# Side-chain swaps in a minibinder for a DUF98 protein

The target is a DUF98 domain-containing protein from Aquificota, possibly a single domain of a longer chain.

Target sequence: MGIFIEDLLNFGNLIDAELEIRLTGEELGKAYPDLNFDIRDGILRILTRKKVLFMSKSQEIRLSDADCTVRKDRETSRQWAFFKMLSRDGLEQVQKLEGFSREGEYLGIDVMKAVVLTDTYEKIPRQFRDKLLISRCKIGRDYLSVFFRFEK

Its site combines a hydrophobic surface (L8, F11, I15, L19, P125, F128, F150) with exposed backbone and polar side chains, including D7, R22, K123 and Q127.

The starting minibinder has 90 residues: DLQRFRNIQIIFLLYIISAVEDGNYEEFKEDFEKLSKEANKLEKRFVKKLIKLVEKFKEKGISAKELLRKAYETAKKYSDKYENGDYKDF

The binder's first helix supplies most contacts, with support from the second and fourth. All structures and changes in binding described here come from computation, with nothing measured. Each round alters the parent, the best design so far, and swaps always refer to the binder.

## Round 1: L14W, S18H, V20L

With L14W, S18H and V20L, predicted affinity decreases sharply. No reliable complex emerges. In the parent, binder L14 nestles against target P125, F128 and F150, S18 hydrogen-bonds to target Q127, and V20 has no regular partner. Larger rings at 14 and 18 may crowd the interface, though neither is tested alone.

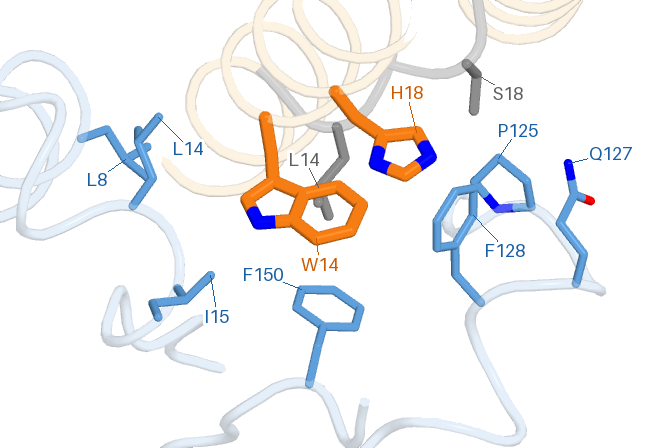
L14W and S18H near target P125, Q127 and F128, with old side chains gray, new ones orange and target residues blue. In every panel, a dashed line is a polar contact in that particular model; the description keeps to bonds found in a majority of the models.

## Round 2: I10M, K34R, L35V, L68M

Together, I10M, K34R, L35V and L68M leave predicted binding about the same. Binder M10 keeps isoleucine's contacts with target A17, E18 and L19 and also reaches F11. On the second helix, V35 still meets target K123, which R34 only grazes, while M68 loses leucine's faint contacts. These conservative swaps appear tolerated, but the parent stays.

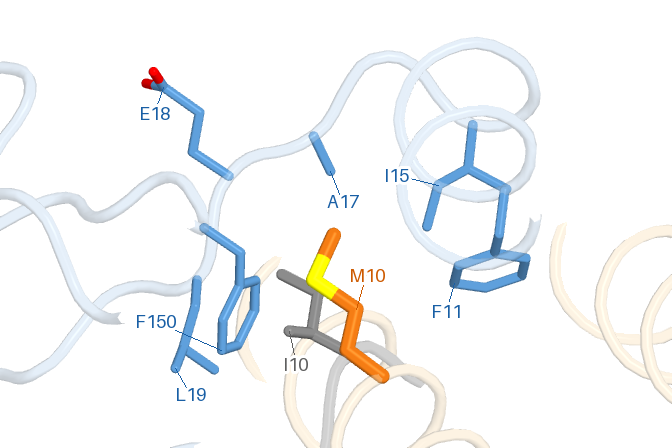
I10M beside target F11, A17, E18 and L19.

## Round 3: N7Y, I16M, L68F, A71I

The variant with N7Y, I16M, L68F and A71I is a far poorer predicted binder. Its placement is uncertain. The parent's N7 rests on target L19 and hydrogen-bonds to the backbone of E20, a bond that the much longer tyrosine is unlikely to reproduce. The other positions had little or no target contact, though added bulk there could disturb the binder's own packing.

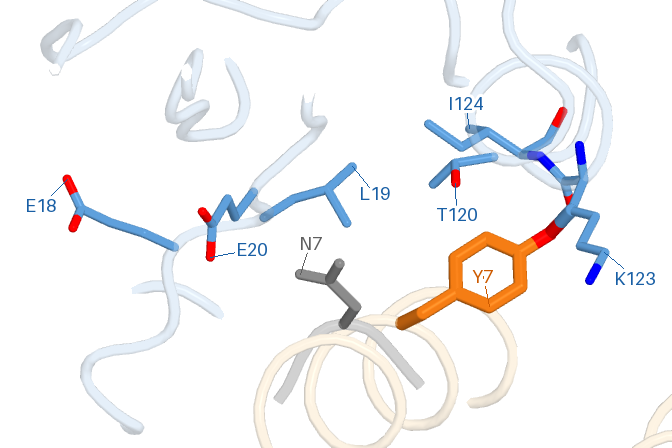
N7Y near target L19 and E20.

## Round 4: L14F, I16R, S18H, K34R

Combining L14F, I16R, S18H and K34R is expected to hurt greatly. The chains find no convincing arrangement. As in round 1, rings replace both the leucine facing target F128 and the serine bonded to target Q127, so crowding is again plausible. Binder positions 16 and 34 had no consistent contacts to lose.

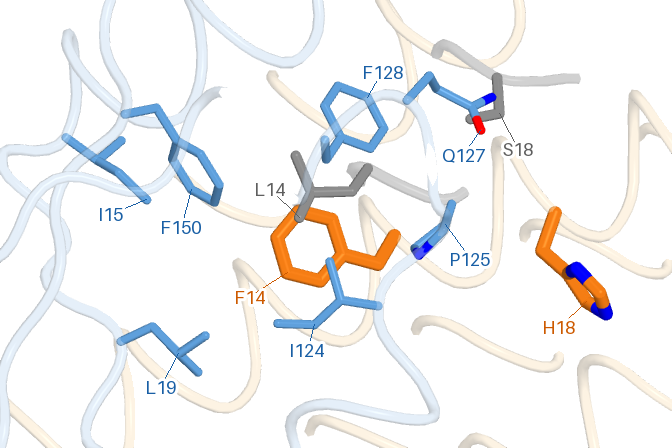
L14F and S18H near target P125, Q127, F128 and F150.

## Round 5: I11N, Y15W, K65E, L68Y

Predicted affinity falls steeply with I11N, Y15W, K65E and L68Y. The complex is too uncertain to read new contacts. Asparagine removes the hydrophobic side chain lying against target L19 and K123, and tryptophan may disrupt binder Y15's hydrogen bond to the K123 backbone. Binder positions 65 and 68, on the fourth helix, were peripheral at most.

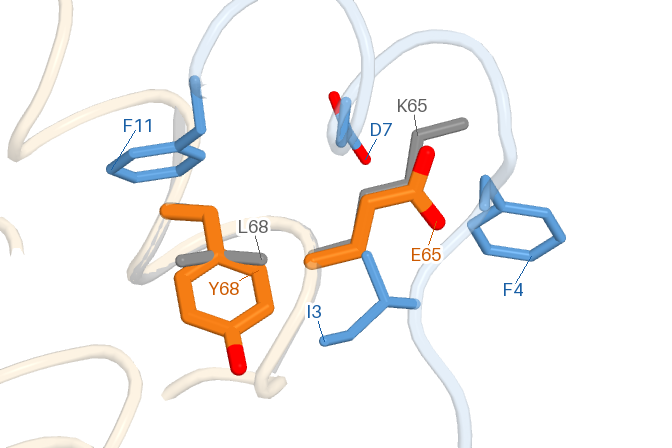
L68Y and K65E, laid onto the earlier design's pose, near target I3, F4, D7 and F11.

## Round 6: Q3N, I11P

Q3N with I11P gives a much poorer predicted binder. No dependable binding mode remains. Binder Q3 had hydrogen-bonded to the backbone of target E18, which the shorter asparagine may not reach. Proline sacrifices isoleucine's fit against target L19 and K123 and, lacking a backbone NH, probably distorts the main binding helix.

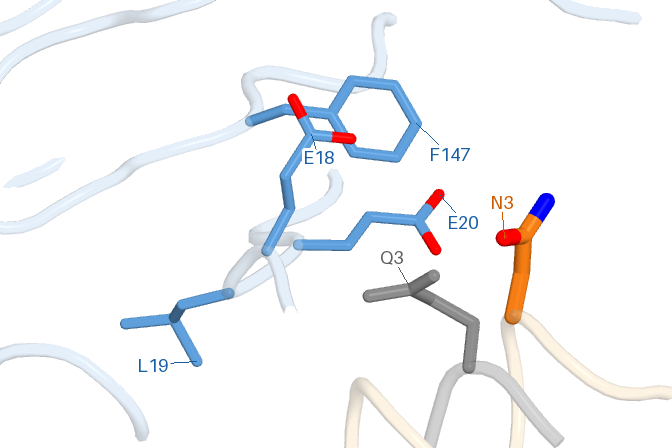
Q3N near target E18, L19 and E20.

## Round 7: L14D, Y15M, V20I

L14D, Y15M and V20I are expected to hurt badly. The binder cannot be placed with confidence. Aspartate would bring a charge against target F128 and F150, with little to compensate for shedding its water. Methionine lacks the hydrogen-bonding group that tyrosine offered near target K123, while binder position 20 had no lasting contact.

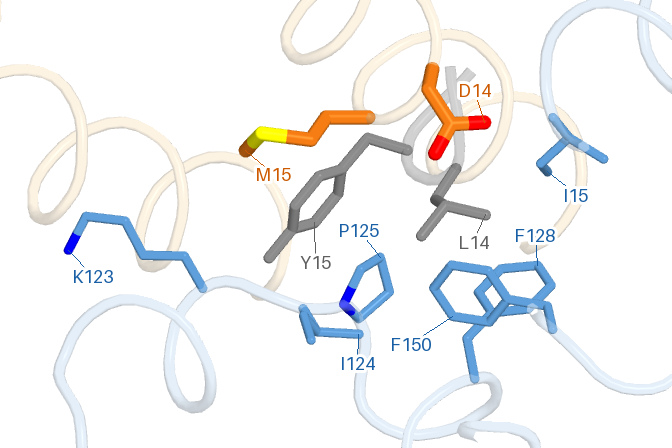
L14D and Y15M, laid onto the earlier design's pose, near target K123, P125, F128 and F150.

## Round 8: L14V, L35H, Y72M

Predicted affinity decreases with L14V, L35H and Y72M. Binder V14 retains leucine's partners and adds target L8, H35 gains a backbone hydrogen bond with target K123, and M72 shifts from target L14 to D7 and F11. These contacts do not explain the decline, although the shorter valine may fill its space less well.

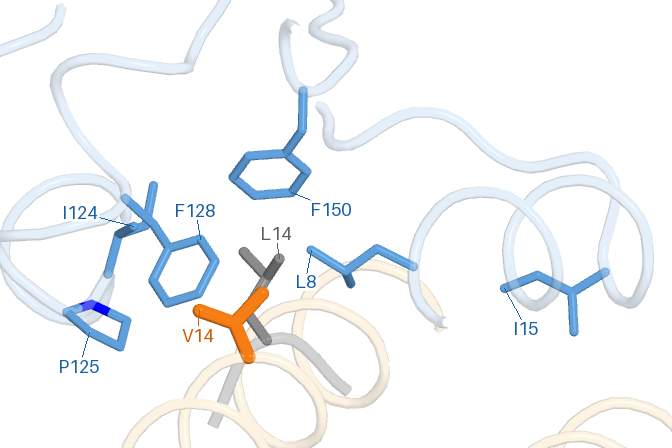
L14V among target L8, P125, F128 and F150.

## Round 9: R6K, Y15N, D22N

R6K, Y15N and D22N are expected to help, and the variant becomes the parent. Unlike arginine, binder K6 engages the target, bonding to the backbone of D16 and leaning on A17. The compact N15 preserves tyrosine's hydrogen bond to the target K123 backbone and its contact with P125, while N22 gains a bond to target Q127. The added polar contacts may outweigh binder Y72's loss of contact with target L14.

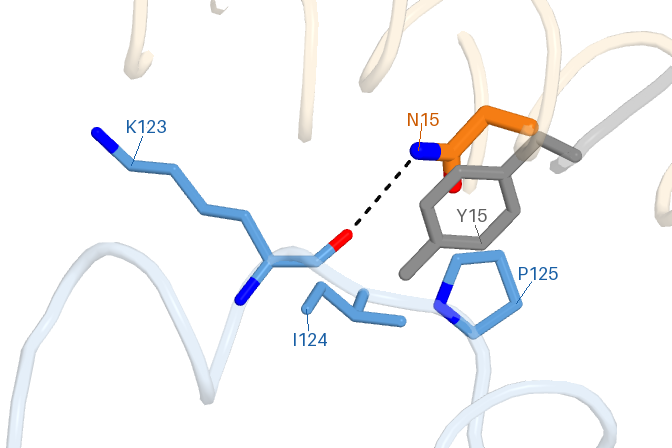
Y15N beside target K123, I124 and P125.

## Round 10: D31V, L68M

Adding D31V and L68M yields a better predicted binder, which is carried forward. Aspartate only brushed target K123, whereas V31 settles against it and binder K34 joins in. Lysine's long hydrocarbon stem can suit a nonpolar neighbor despite its charged tip. Binder M68 now reaches target I3, and Y72 regains target L14. Since L68M also appeared in the neutral round 2, its contribution is unclear.

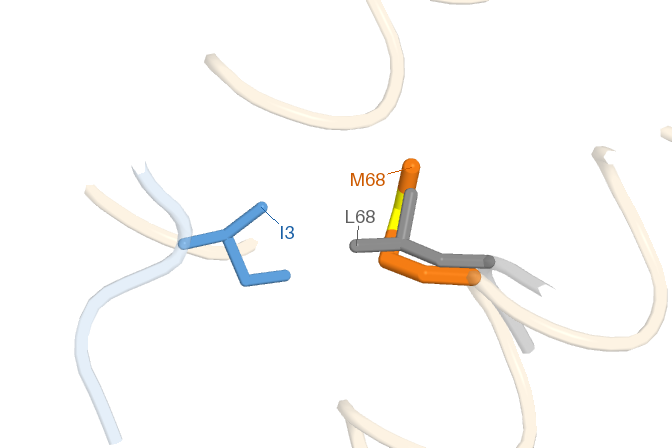
L68M beside target I3.

## Round 11: Q9V, Y72K, S79V, K88D

Predicted affinity increases with Q9V, Y72K, S79V and K88D, and all are kept. Binder K72 gives up tyrosine's contact with target L14 but forms a salt bridge with D7 while still lying along F11. Valine at 79 turns serine's glancing contact with target I15 into hydrophobic packing. Binder V9 meets target F11 as glutamine did, and loop position 88 stays out of contact. The changes at 72 and 79 are the likeliest contributors.

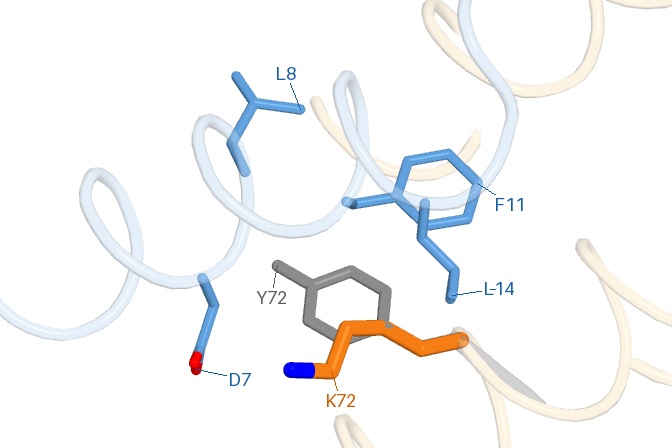
Y72K near target D7, F11 and L14.

## Round 12: K6E, L14F

The pair K6E and L14F is expected to hurt. Binder E6 still touches target A17 but loses lysine's bonds to the backbone of I15 and D16; a carboxylate cannot donate hydrogen bonds to carbonyls. Binder F14 adds target I124 to leucine's partners, yet the salt bridge from binder D1 to target R22 disappears. The lost polar contacts offer an explanation without clearing phenylalanine of blame.

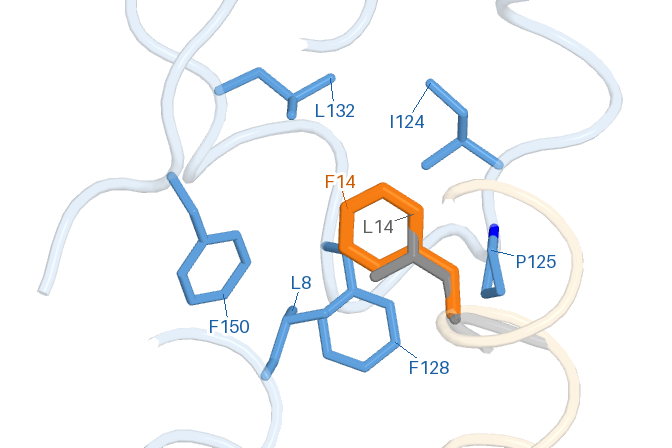
L14F among target L8, I124, P125, F128 and F150.

## Round 13: Q3F, K72N, A75W

A large drop in predicted affinity follows Q3F, K72N and A75W. Binder F3 lies against target E20 and R22 but cannot make glutamine's bond to the E18 backbone. The neutral N72 touches target F11 and L14 and forfeits the D7 salt bridge. Binder W75 extends beyond alanine's partner, target F11, to I15, apparently displacing binder V79. The added aromatic surface seems a poor exchange for these interactions.

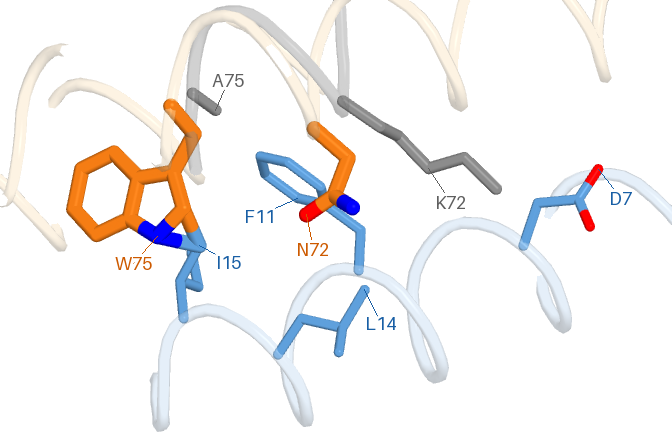
K72N and A75W near target D7, F11, L14 and I15.

## Round 14: I10R, L14S

I10R and L14S make a poorer predicted binder. Binder R10 keeps target L19, leaves E18, reaches I15 and F150, and bonds to the A17 backbone. The small S14 stays by target P125 and F128 but no longer reaches L8 or F150. Both swaps put polar groups beside hydrophobic surface, probably at a cost the new bond cannot repay.

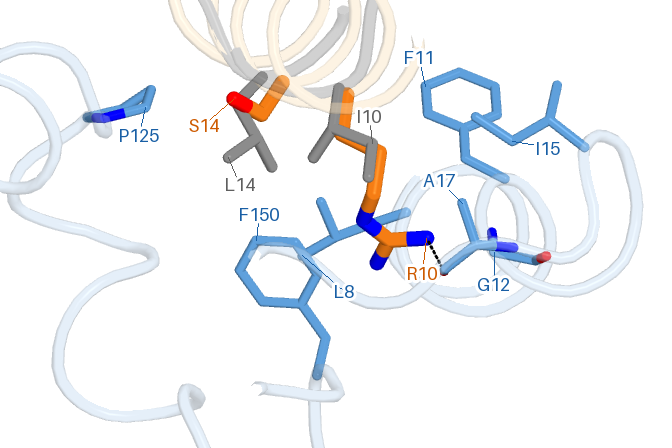
I10R and L14S near target L8, I15, A17, P125 and F150.

## Round 15: V9L, E21L

With V9L and E21L, predicted affinity decreases. Binder L9 touches target F11 just as valine did. Binder L21 keeps target F4 and adds M1 but loses glutamate's hydrogen bond to target Q127, and binder S18's bond to that residue also vanishes. This suggests that Q127 is best served by polar neighbors.

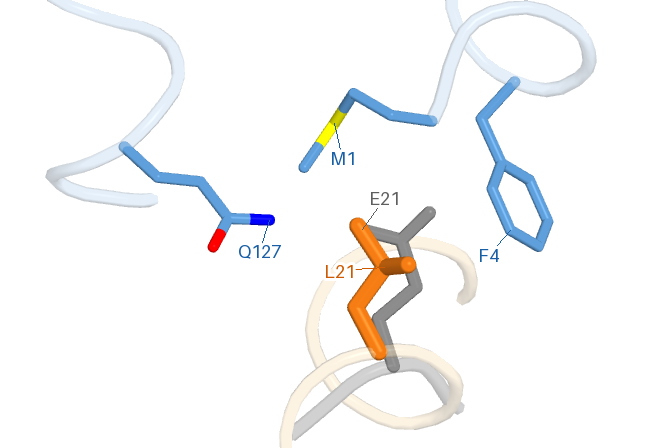
E21L near target M1, F4 and Q127.

## Round 16: F12L, S18D

F12L and S18D give a better predicted binder, and both are retained. Binder position 12 remains out of contact, while D18 keeps serine's contact with target P125 and its bond to Q127. Binder L13 and K76 gain target L8 and F11, respectively, but V9, V20 and N22 lose contacts. A carboxylate may accept the Q127 bond more strongly, though the contacts alone do not settle the cause.

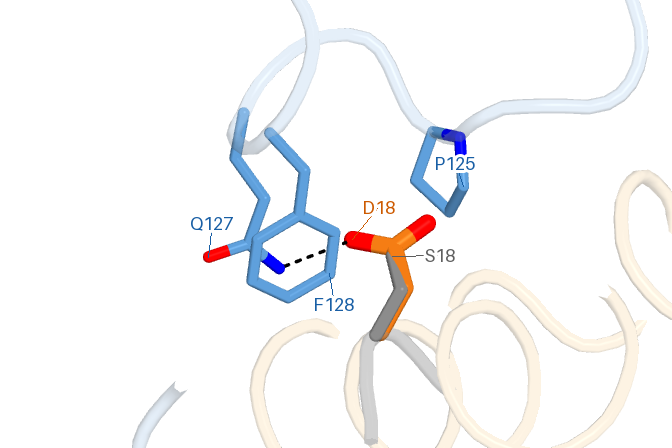
S18D beside target P125, Q127 and F128.

## The resulting design

The best design carries the swaps of rounds 9, 10, 11 and 16. It is a far better predicted binder than the start, with a confidently modelled interface.

Final sequence: DLQRFKNIVIILLLNIIDAVENGNYEEFKEVFEKLSKEANKLEKRFVKKLIKLVEKFKEKGISAKELMRKAKETAKKYVDKYENGDYDDF

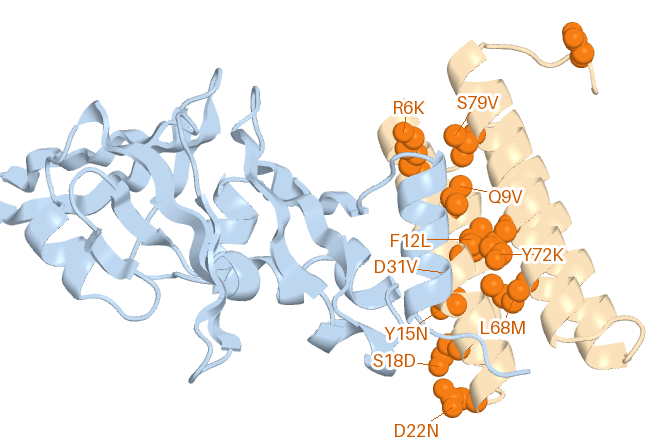
The final complex, with the target pale blue, the binder pale orange and side chains that differ from the start as orange spheres.

## What this target wants

The predictions favor an aliphatic core on the binder's first helix: I10 and I11 over target L19, and L13, L14 and I17 across target L8, F11 and F128. Every variant replacing binder L14, whether with a larger, smaller or charged residue, is a poorer predicted binder, though other swaps always accompany it.

Around that core, they favor polar side chains that reach the target's backbone: binder Q3, K6, N7 and N15. Binder D18 suits target Q127, while binder D1 and K72 pair with the opposite charges of target R22 and D7. Modest hydrophobic residues at binder positions 31, 35 and 79 cover target K123 and I15.

The predictions argue against proline in the binding helix, polar groups in the hydrophobic core, and trading hydrogen bonds or salt bridges for bulk. Because the swaps come in groups, these preferences remain inferences about each position.